# Nanobody design against NADH dehydrogenase [ubiquinone] 1 alpha subcomplex subunit 2

The target is NADH dehydrogenase [ubiquinone] 1 alpha subcomplex subunit 2 from Protostomia.

Target sequence: MAANAAKALRFGPRLKELRIHLCQKTPASQGVREFIETHYVPVKQSNPNFPILIRECSDIQPRVWARYEFGQESSSSLSNLSKDEVMKVVTQMATA

Starting nanobody, numbered sequentially rather than by an antibody scheme: EVQLVESGGGLVQAGGSLRLSCVASGIDIDNHLMAWYRQPPGNERDWVATIEDGAAILADSVKGRFTVSRDNAKNTLYLQMNSLEPEDTATYYCWDNNNNIWGQGTLVTVSS

The two are predicted to dock like this:
């Protein structure tokens, strides 16, 4: 059985781009790494034509950006969040 | 057979209140990610609120005035709208993210 069978998250109608930055090694990005390991595939399968941009960089604070219709953007810190807290932030931003 | 039906819209005076209902049939919305959107006349669709697992998040433009809730026994999502302003005039839609289903909308008109 797949670990943590994740619910499919469908992106809302306004979202145009989702980007997630994290560090491969630091504790601050641990929840983000676990989120990607657990949820990325189910989320991508629910949004197959939508690009999800994941970038790993040294010594960065983990963060998510959303770009919406008409050039609107928002971002939120993912530092030190648990996997479930990261999922909630991503869900909020992806459905706004 | 599976559908969401919004109701509770209408004409209301600025400063007034309305409660919108979104009744689901053919599916159980317990623990679903649900959202309210609105489309002002002649404009693009705006997000209003999202609710998952009893936790709700609202758009900045409606924080403090609107609340969202659900009643699982009635399979119904609610949007309570207080201190209504003319800028809240729109057709309001509910959305079930889990099933990717939209209602047909209910019109809210706020007069000054």
């Amino acid at each position: 059985m797949a670990a943590n069978a994740a619910k499919a998250l469908r992106f809302g109608p306004r979202l145009k781009e989702l980007r997630i930055h994290l560090c491969q090694k630091t504790p601050a990005s641990q929840g983000v790494r676990e989120f990607i390991e657990t949820h990325y595939v189910p989320v991508k399968q629910s949004n197959p034509n939508f690009p999800i941009l994941i970038r790993e960089c040294s010594d960065i604070q983990p963060r998510v950006w959303a770009r919406y219709e008409f050039g609107q953007e928002s971002s939120s810190s993912l530092s030190n969040l648990s996997k479930d807290e990261v999922m909630k932030v991503v869900t909020q931003m992806a459905t706004a | 057979e599976v559908q969401l039906v919004e109701s509770g819209g209408g004409l209301v005076q600025a400063g007034g209140s309305l409660r919108l209902s979104c009744v689901a049939s053919g599916i159980d919305i317990d623990n679903h990610l649900m959202a309210w959107y609105r489309q002002p006349p002649g404009n693009e669709r705006d997000w209003v609120a999202t609710i998952e697992d009893g936790a709700a998040i609202l758009a900045d433009s409606v924080k403090g005035r609107f609340t969202v809730s659900r009643d699982n026994a009635k399979n119904t999502l609610y949007l309570q709208m207080n201190s209504l302003e003319p800028e809240d005039t729109a057709t309001y839609y509910c959305w079930d993210n889990n099933n990717n289903i939209w209602g047909q909308g209910t019109l809210v008109t706020v007069s000054s």

Every structure and outcome here is a computer prediction, and no binding has been measured.

## CDR contacts with the target's Arg10 loop and Thr95 helix

The first candidate is Leu33Ser/Asn100Ser. In the starting template, Leu33 of CDR1 rests against target Thr95, and Asn100 of CDR3 against target Arg10. With these replacements, the binder is predicted to grip worse. Its placement is uncertain, and either shortened side chain could be responsible.

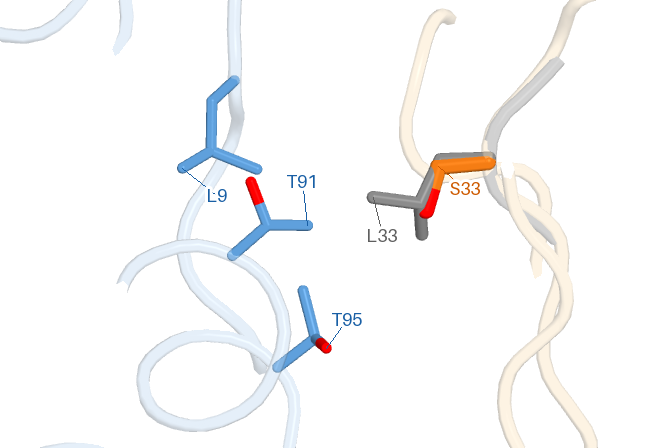
Leu33Ser overlaid on the template's pose near target Leu9, Thr91 and Thr95, with the old side chain gray, the new one orange and target residues blue. Here and below, any dashes link polar atoms that lie close in one sampled model; only those that persist from model to model count as bonds in the text.

Asn98Leu replaces a CDR3 residue that only grazes target Arg10. What it produces is essentially unaltered predicted binding. No reliable pose emerges, but the position may be too peripheral to matter much.

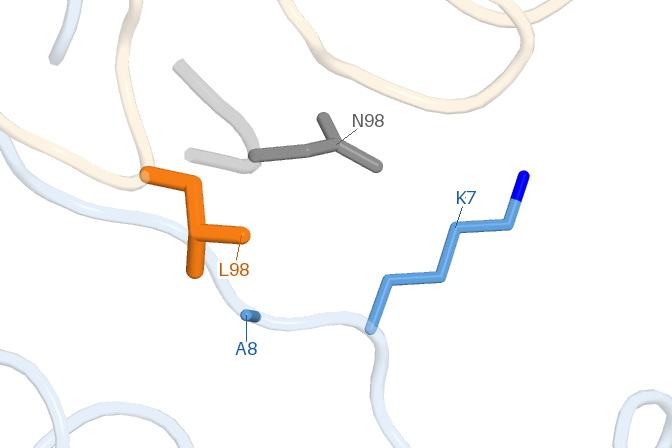
Asn98Leu with target Lys7 and Ala8.

Glu52Phe changes a CDR2 residue that brushes target Thr91. It is a predicted loss for binding. The ring may be too bulky here, though there is no dependable pose to confirm that.

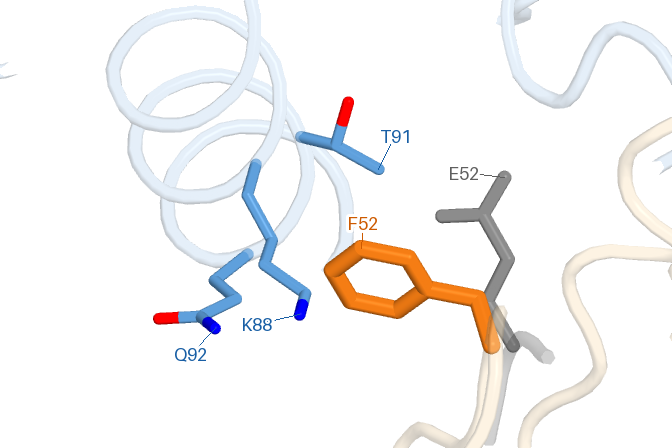
Glu52Phe with target Lys88, Thr91 and Gln92.

Next is Thr50Ser/Ile57Pro/Asn100Leu. Binder Thr50 hydrogen-bonds to target Thr95, Ile57 lies against target Gln92, and Asn100 meets target Arg10. With this trio, the modelled grip is worse and the pose unresolved. Proline may distort CDR2, but its effect cannot be separated from the others.

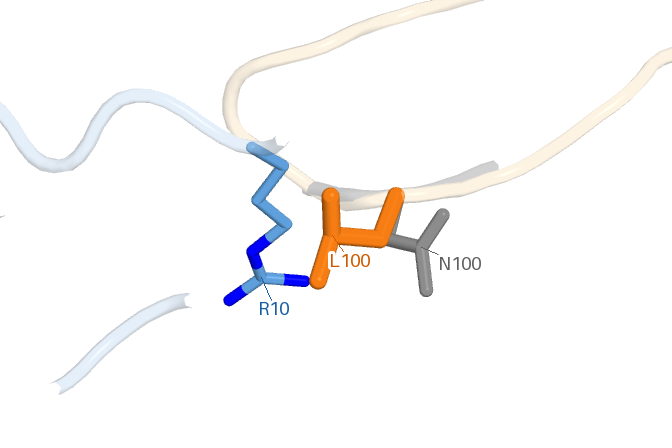
Asn100Leu overlaid on the template's pose beside target Arg10.

Asn31Asp/Asn98Asp alters binder Asn31, which has no lasting target contact, and Asn98, at the fringe of target Arg10. Predicted binding comes out about the same, so the template stays. Asp31 remains out of contact, while Asp98 forms a salt bridge with target Lys7. An exposed ion pair may barely repay the cost of displacing water.

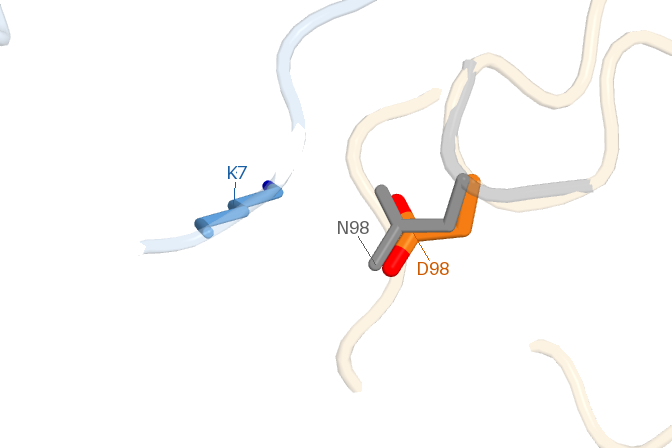
Asn98Asp with target Lys7.

Leu33Ile/Thr50Gln/Ile57Leu changes the binder's contacts with target Thr95 (Leu33 and Thr50) and Gln92 (Ile57). The set is a computed loss, with no trustworthy pose. The longer glutamine may be unable to reproduce threonine's hydrogen bond, although it is not tested alone.

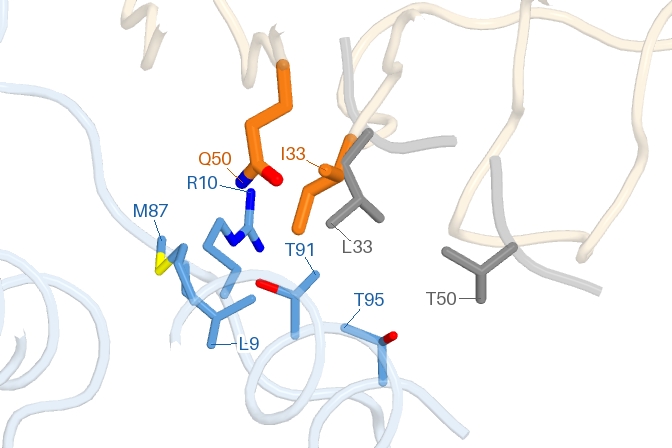
Leu33Ile and Thr50Gln with target Leu9, Arg10, Met87, Thr91 and Thr95.

## Between the helix and the loop

Leu33Phe, by itself, enlarges the binder residue lying against target Thr95. With it, the binder is expected to grip worse. The complex is poorly defined, but a plausible reading is that the space suits an aliphatic side chain better than a ring.

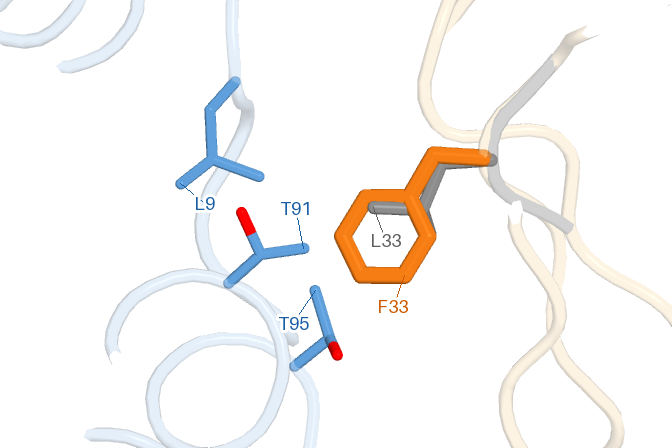
Leu33Phe overlaid on the template's pose near target Leu9, Thr91 and Thr95.

Trp95Tyr replaces the CDR3 tryptophan that spans target Arg10, Gly12 and Thr95. What it produces is weaker predicted binding and no settled pose. Tyrosine's smaller ring probably covers this patch less well.

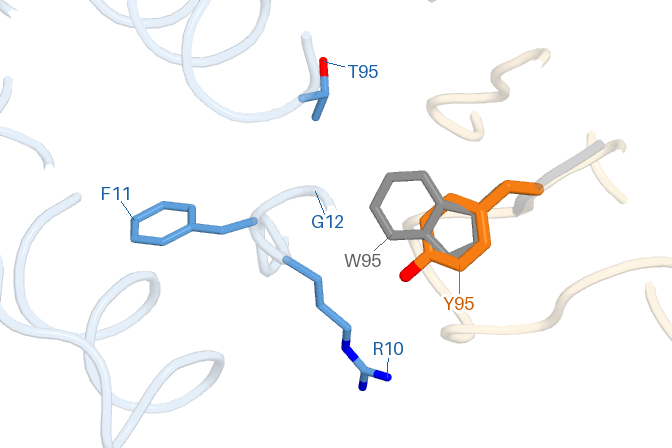
Trp95Tyr overlaid on the template's pose near target Arg10, Phe11, Gly12 and Thr95.

In Thr50Gln/Asn97Ile/Asn100Gln, the outgoing Thr50 hydrogen-bonds to target Thr95. Both outgoing asparagines touch target Arg10, and Asn97 also hydrogen-bonds to its backbone. The combination is a predicted loss, and its placement is unclear. Isoleucine's side chain cannot hydrogen-bond, which is one possible cause among several.

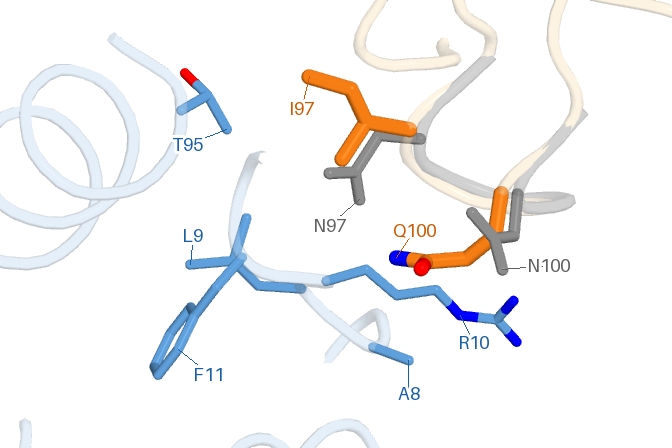
Asn97Ile and Asn100Gln overlaid on the template's pose near target Ala8, Leu9, Arg10, Phe11 and Thr95.

Asn100Asp changes the charge of a binder residue resting against target Arg10 while keeping its size. With it, the binder is predicted to grip better, and this becomes the template. Asp100 keeps the same contact. No salt bridge appears, so the likely benefit is a general attraction to the positive arginine.

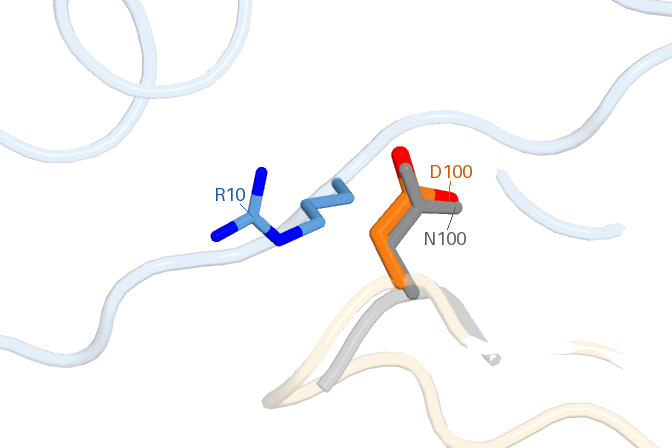
Asn100Asp with target Arg10.

## CDR2 facing the target's Lys7 and Lys88

Glu52Val removes a glutamate that, in the new template, forms a salt bridge with target Lys7. The result is much weaker predicted binding, without a credible pose. Valine gives up the charge and may be too short to make useful contacts in exchange.

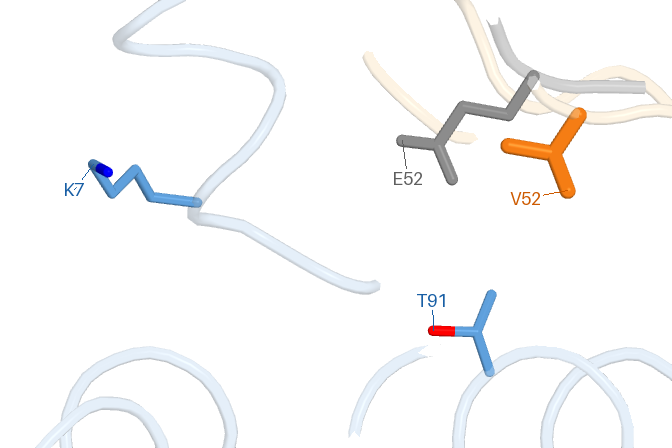
Glu52Val with target Lys7 and Thr91.

Ala55Thr/Ile57Phe changes binder Ala55, which has no persistent contact, and Ile57, which sits against target Gln92. The pair is a large predicted gain and joins Asp100 in the template. Phe57 lies against both Lys88 and Gln92 of the target, and Thr55 just reaches Lys88, while binder Trp95 loses its contact with target Thr95. A ring covering the hydrocarbon portions of those long side chains is a plausible explanation, though neither replacement is isolated.

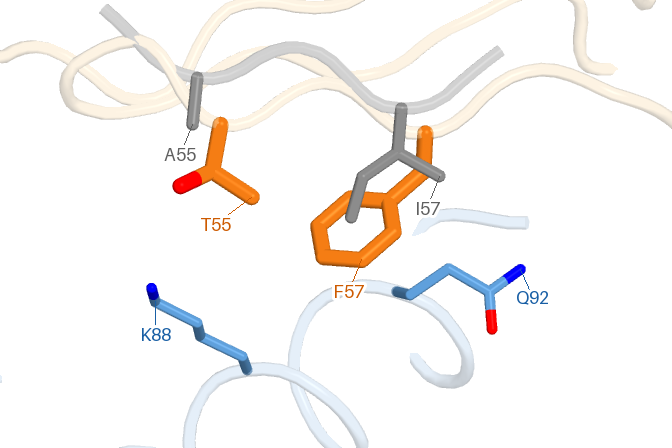
Ile57Phe and Ala55Thr with target Lys88 and Gln92.

Glu52Leu/Asp53Glu changes neighbors that both face target Lys7: Glu52 forms the salt bridge and Asp53 touches lightly. With this pair, the computed grip is worse. Leu52 meets target Thr91, and Glu53 has no stable contact. Leaving Lys7 without either acidic partner may cost more than the leucine returns.

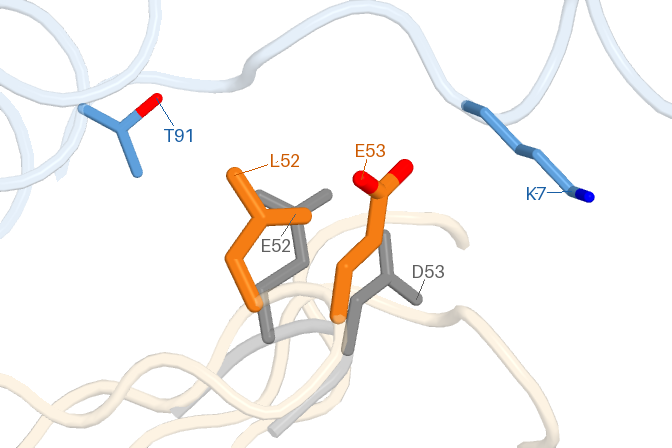
Glu52Leu and Asp53Glu with target Lys7 and Thr91.

## CDR3 at the loop, CDR1 and CDR2 at the helix

Asn97Glu replaces a binder residue that nestles against target Arg10, with hydrogen bonds involving the backbone of each. What it produces is far weaker predicted binding and an undetermined pose. Opposite charge is apparently not enough: glutamate is longer and lacks asparagine's side-chain donor, so it probably disrupts a precise fit.

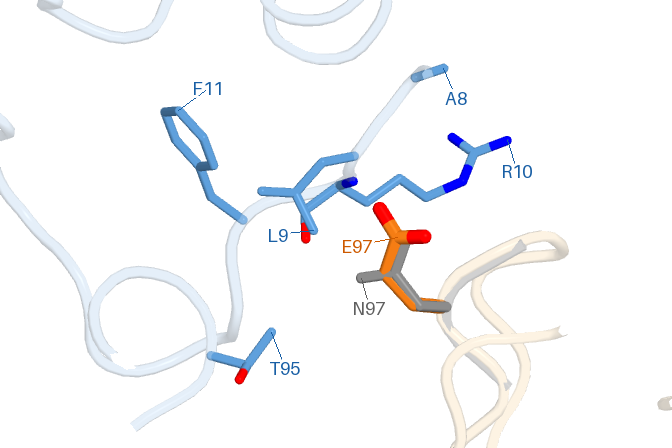
Asn97Glu overlaid on the template's pose near target Ala8, Leu9, Arg10, Phe11 and Thr95.

Thr50Ser/Phe57Asp/Asp100Asn alters Thr50, which touches and hydrogen-bonds to target Thr95, Phe57 against target Lys88 and Gln92, and Asp100 against target Arg10. It is a large predicted loss, with no reliable placement. Reversing the helpful Asn100Asp likely contributes, and losing the ring may too.

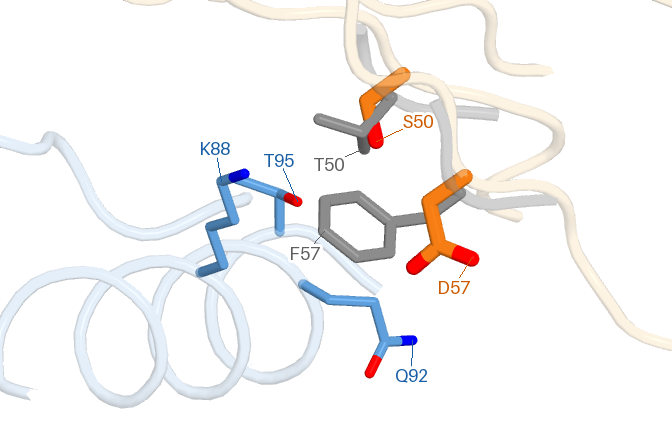
Phe57Asp and Thr50Ser overlaid on the template's pose near target Lys88, Gln92 and Thr95.

Leu33Ile/Glu52Leu/Asn98Thr changes Leu33, now against target Thr91, Glu52, paired with target Lys7, and Asn98, which skims target Arg10. With these, the binder is predicted to grip better, and all three enter the template. Ile33 and Thr98 keep their predecessors' contacts. Leu52 settles against target Met87, Lys88 and Thr91, and binder Thr55 gains a hydrogen bond to Lys88.

Ile33 and Leu52 each appear in an earlier losing candidate, so context matters. Here binder Asp53 is retained and pairs with target Lys7, which may free position 52 for nonpolar contact with the helix. No single replacement can take the credit.

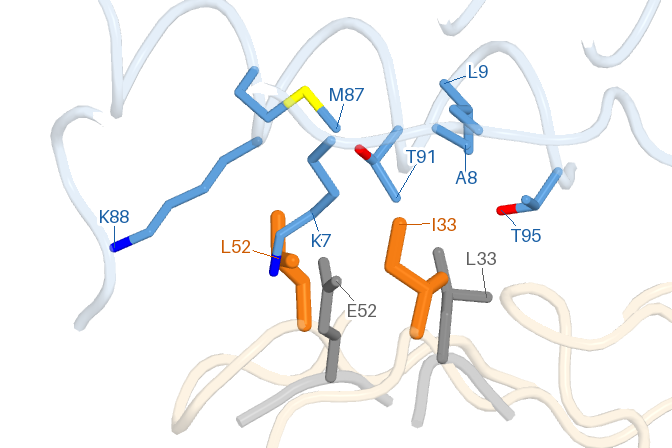
Leu33Ile and Glu52Leu with target Lys7, Ala8, Leu9, Met87, Lys88, Thr91 and Thr95.

Phe57Asp/Asn99Ala/Asp100Glu replaces the ring against target Lys88 and Gln92, along with Asn99, marginally touching target Arg10, and Asp100, resting against it. Predicted binding is much weaker, and the pose is uncertain. Both candidates carrying Asp57 fare badly, suggesting that a charge near Lys88 cannot substitute for the ring's surface, although both carry other replacements.

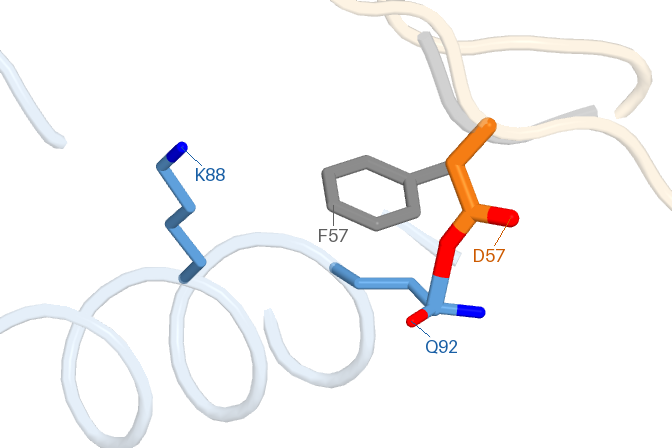
Phe57Asp with target Lys88 and Gln92.

## The whole interface

The best design carries Leu33Ile/Glu52Leu/Ala55Thr/Ile57Phe/Asn98Thr/Asn100Asp. It is predicted to bind far better than the start, with moderate confidence in the modelled interface.

Final sequence: EVQLVESGGGLVQAGGSLRLSCVASGIDIDNHIMAWYRQPPGNERDWVATILDGTAFLADSVKGRFTVSRDNAKNTLYLQMNSLEPEDTATYYCWDNTNDIWGQGTLVTVSS

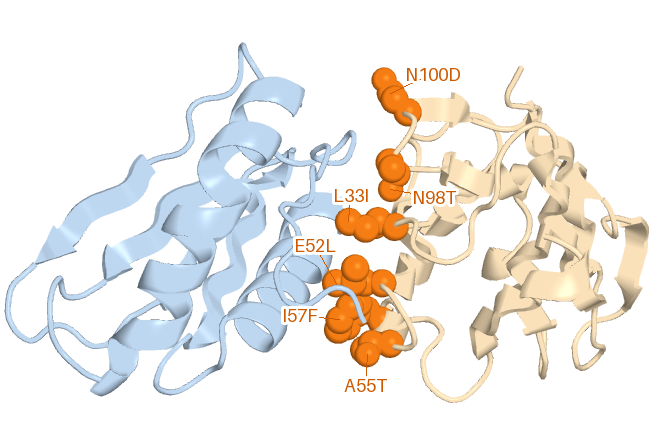
The final complex, with the target pale blue, the binder pale orange and side chains that differ from the start as orange spheres.

Along the target helix from Met87 to Thr95, the predictions favor a largely nonpolar binder surface: aliphatic Ile33 and Leu52, and aromatic Phe57. Binder Thr50 and Thr55 add hydrogen bonds to target Thr95 and Lys88. Most of this evidence comes from combined replacements.

At the target loop, they favor the binder's broad Trp95 over Arg10 and Gly12, Asn97 for backbone hydrogen bonding, and a short acid at position 100. Binder Asp53 supplies a partner for target Lys7, while position 98 seems tolerant. Binder framework residues Tyr37, Glu44 and Trp47 also touch the target, but are never varied.

The predictions argue against phenylalanine at binder position 33 or 52, valine at 52, tyrosine at 95, glutamate at 97 and, less directly, aspartate at 57. Although the target presents several positive side chains, acidic replacements appear to help only where they also preserve the fit.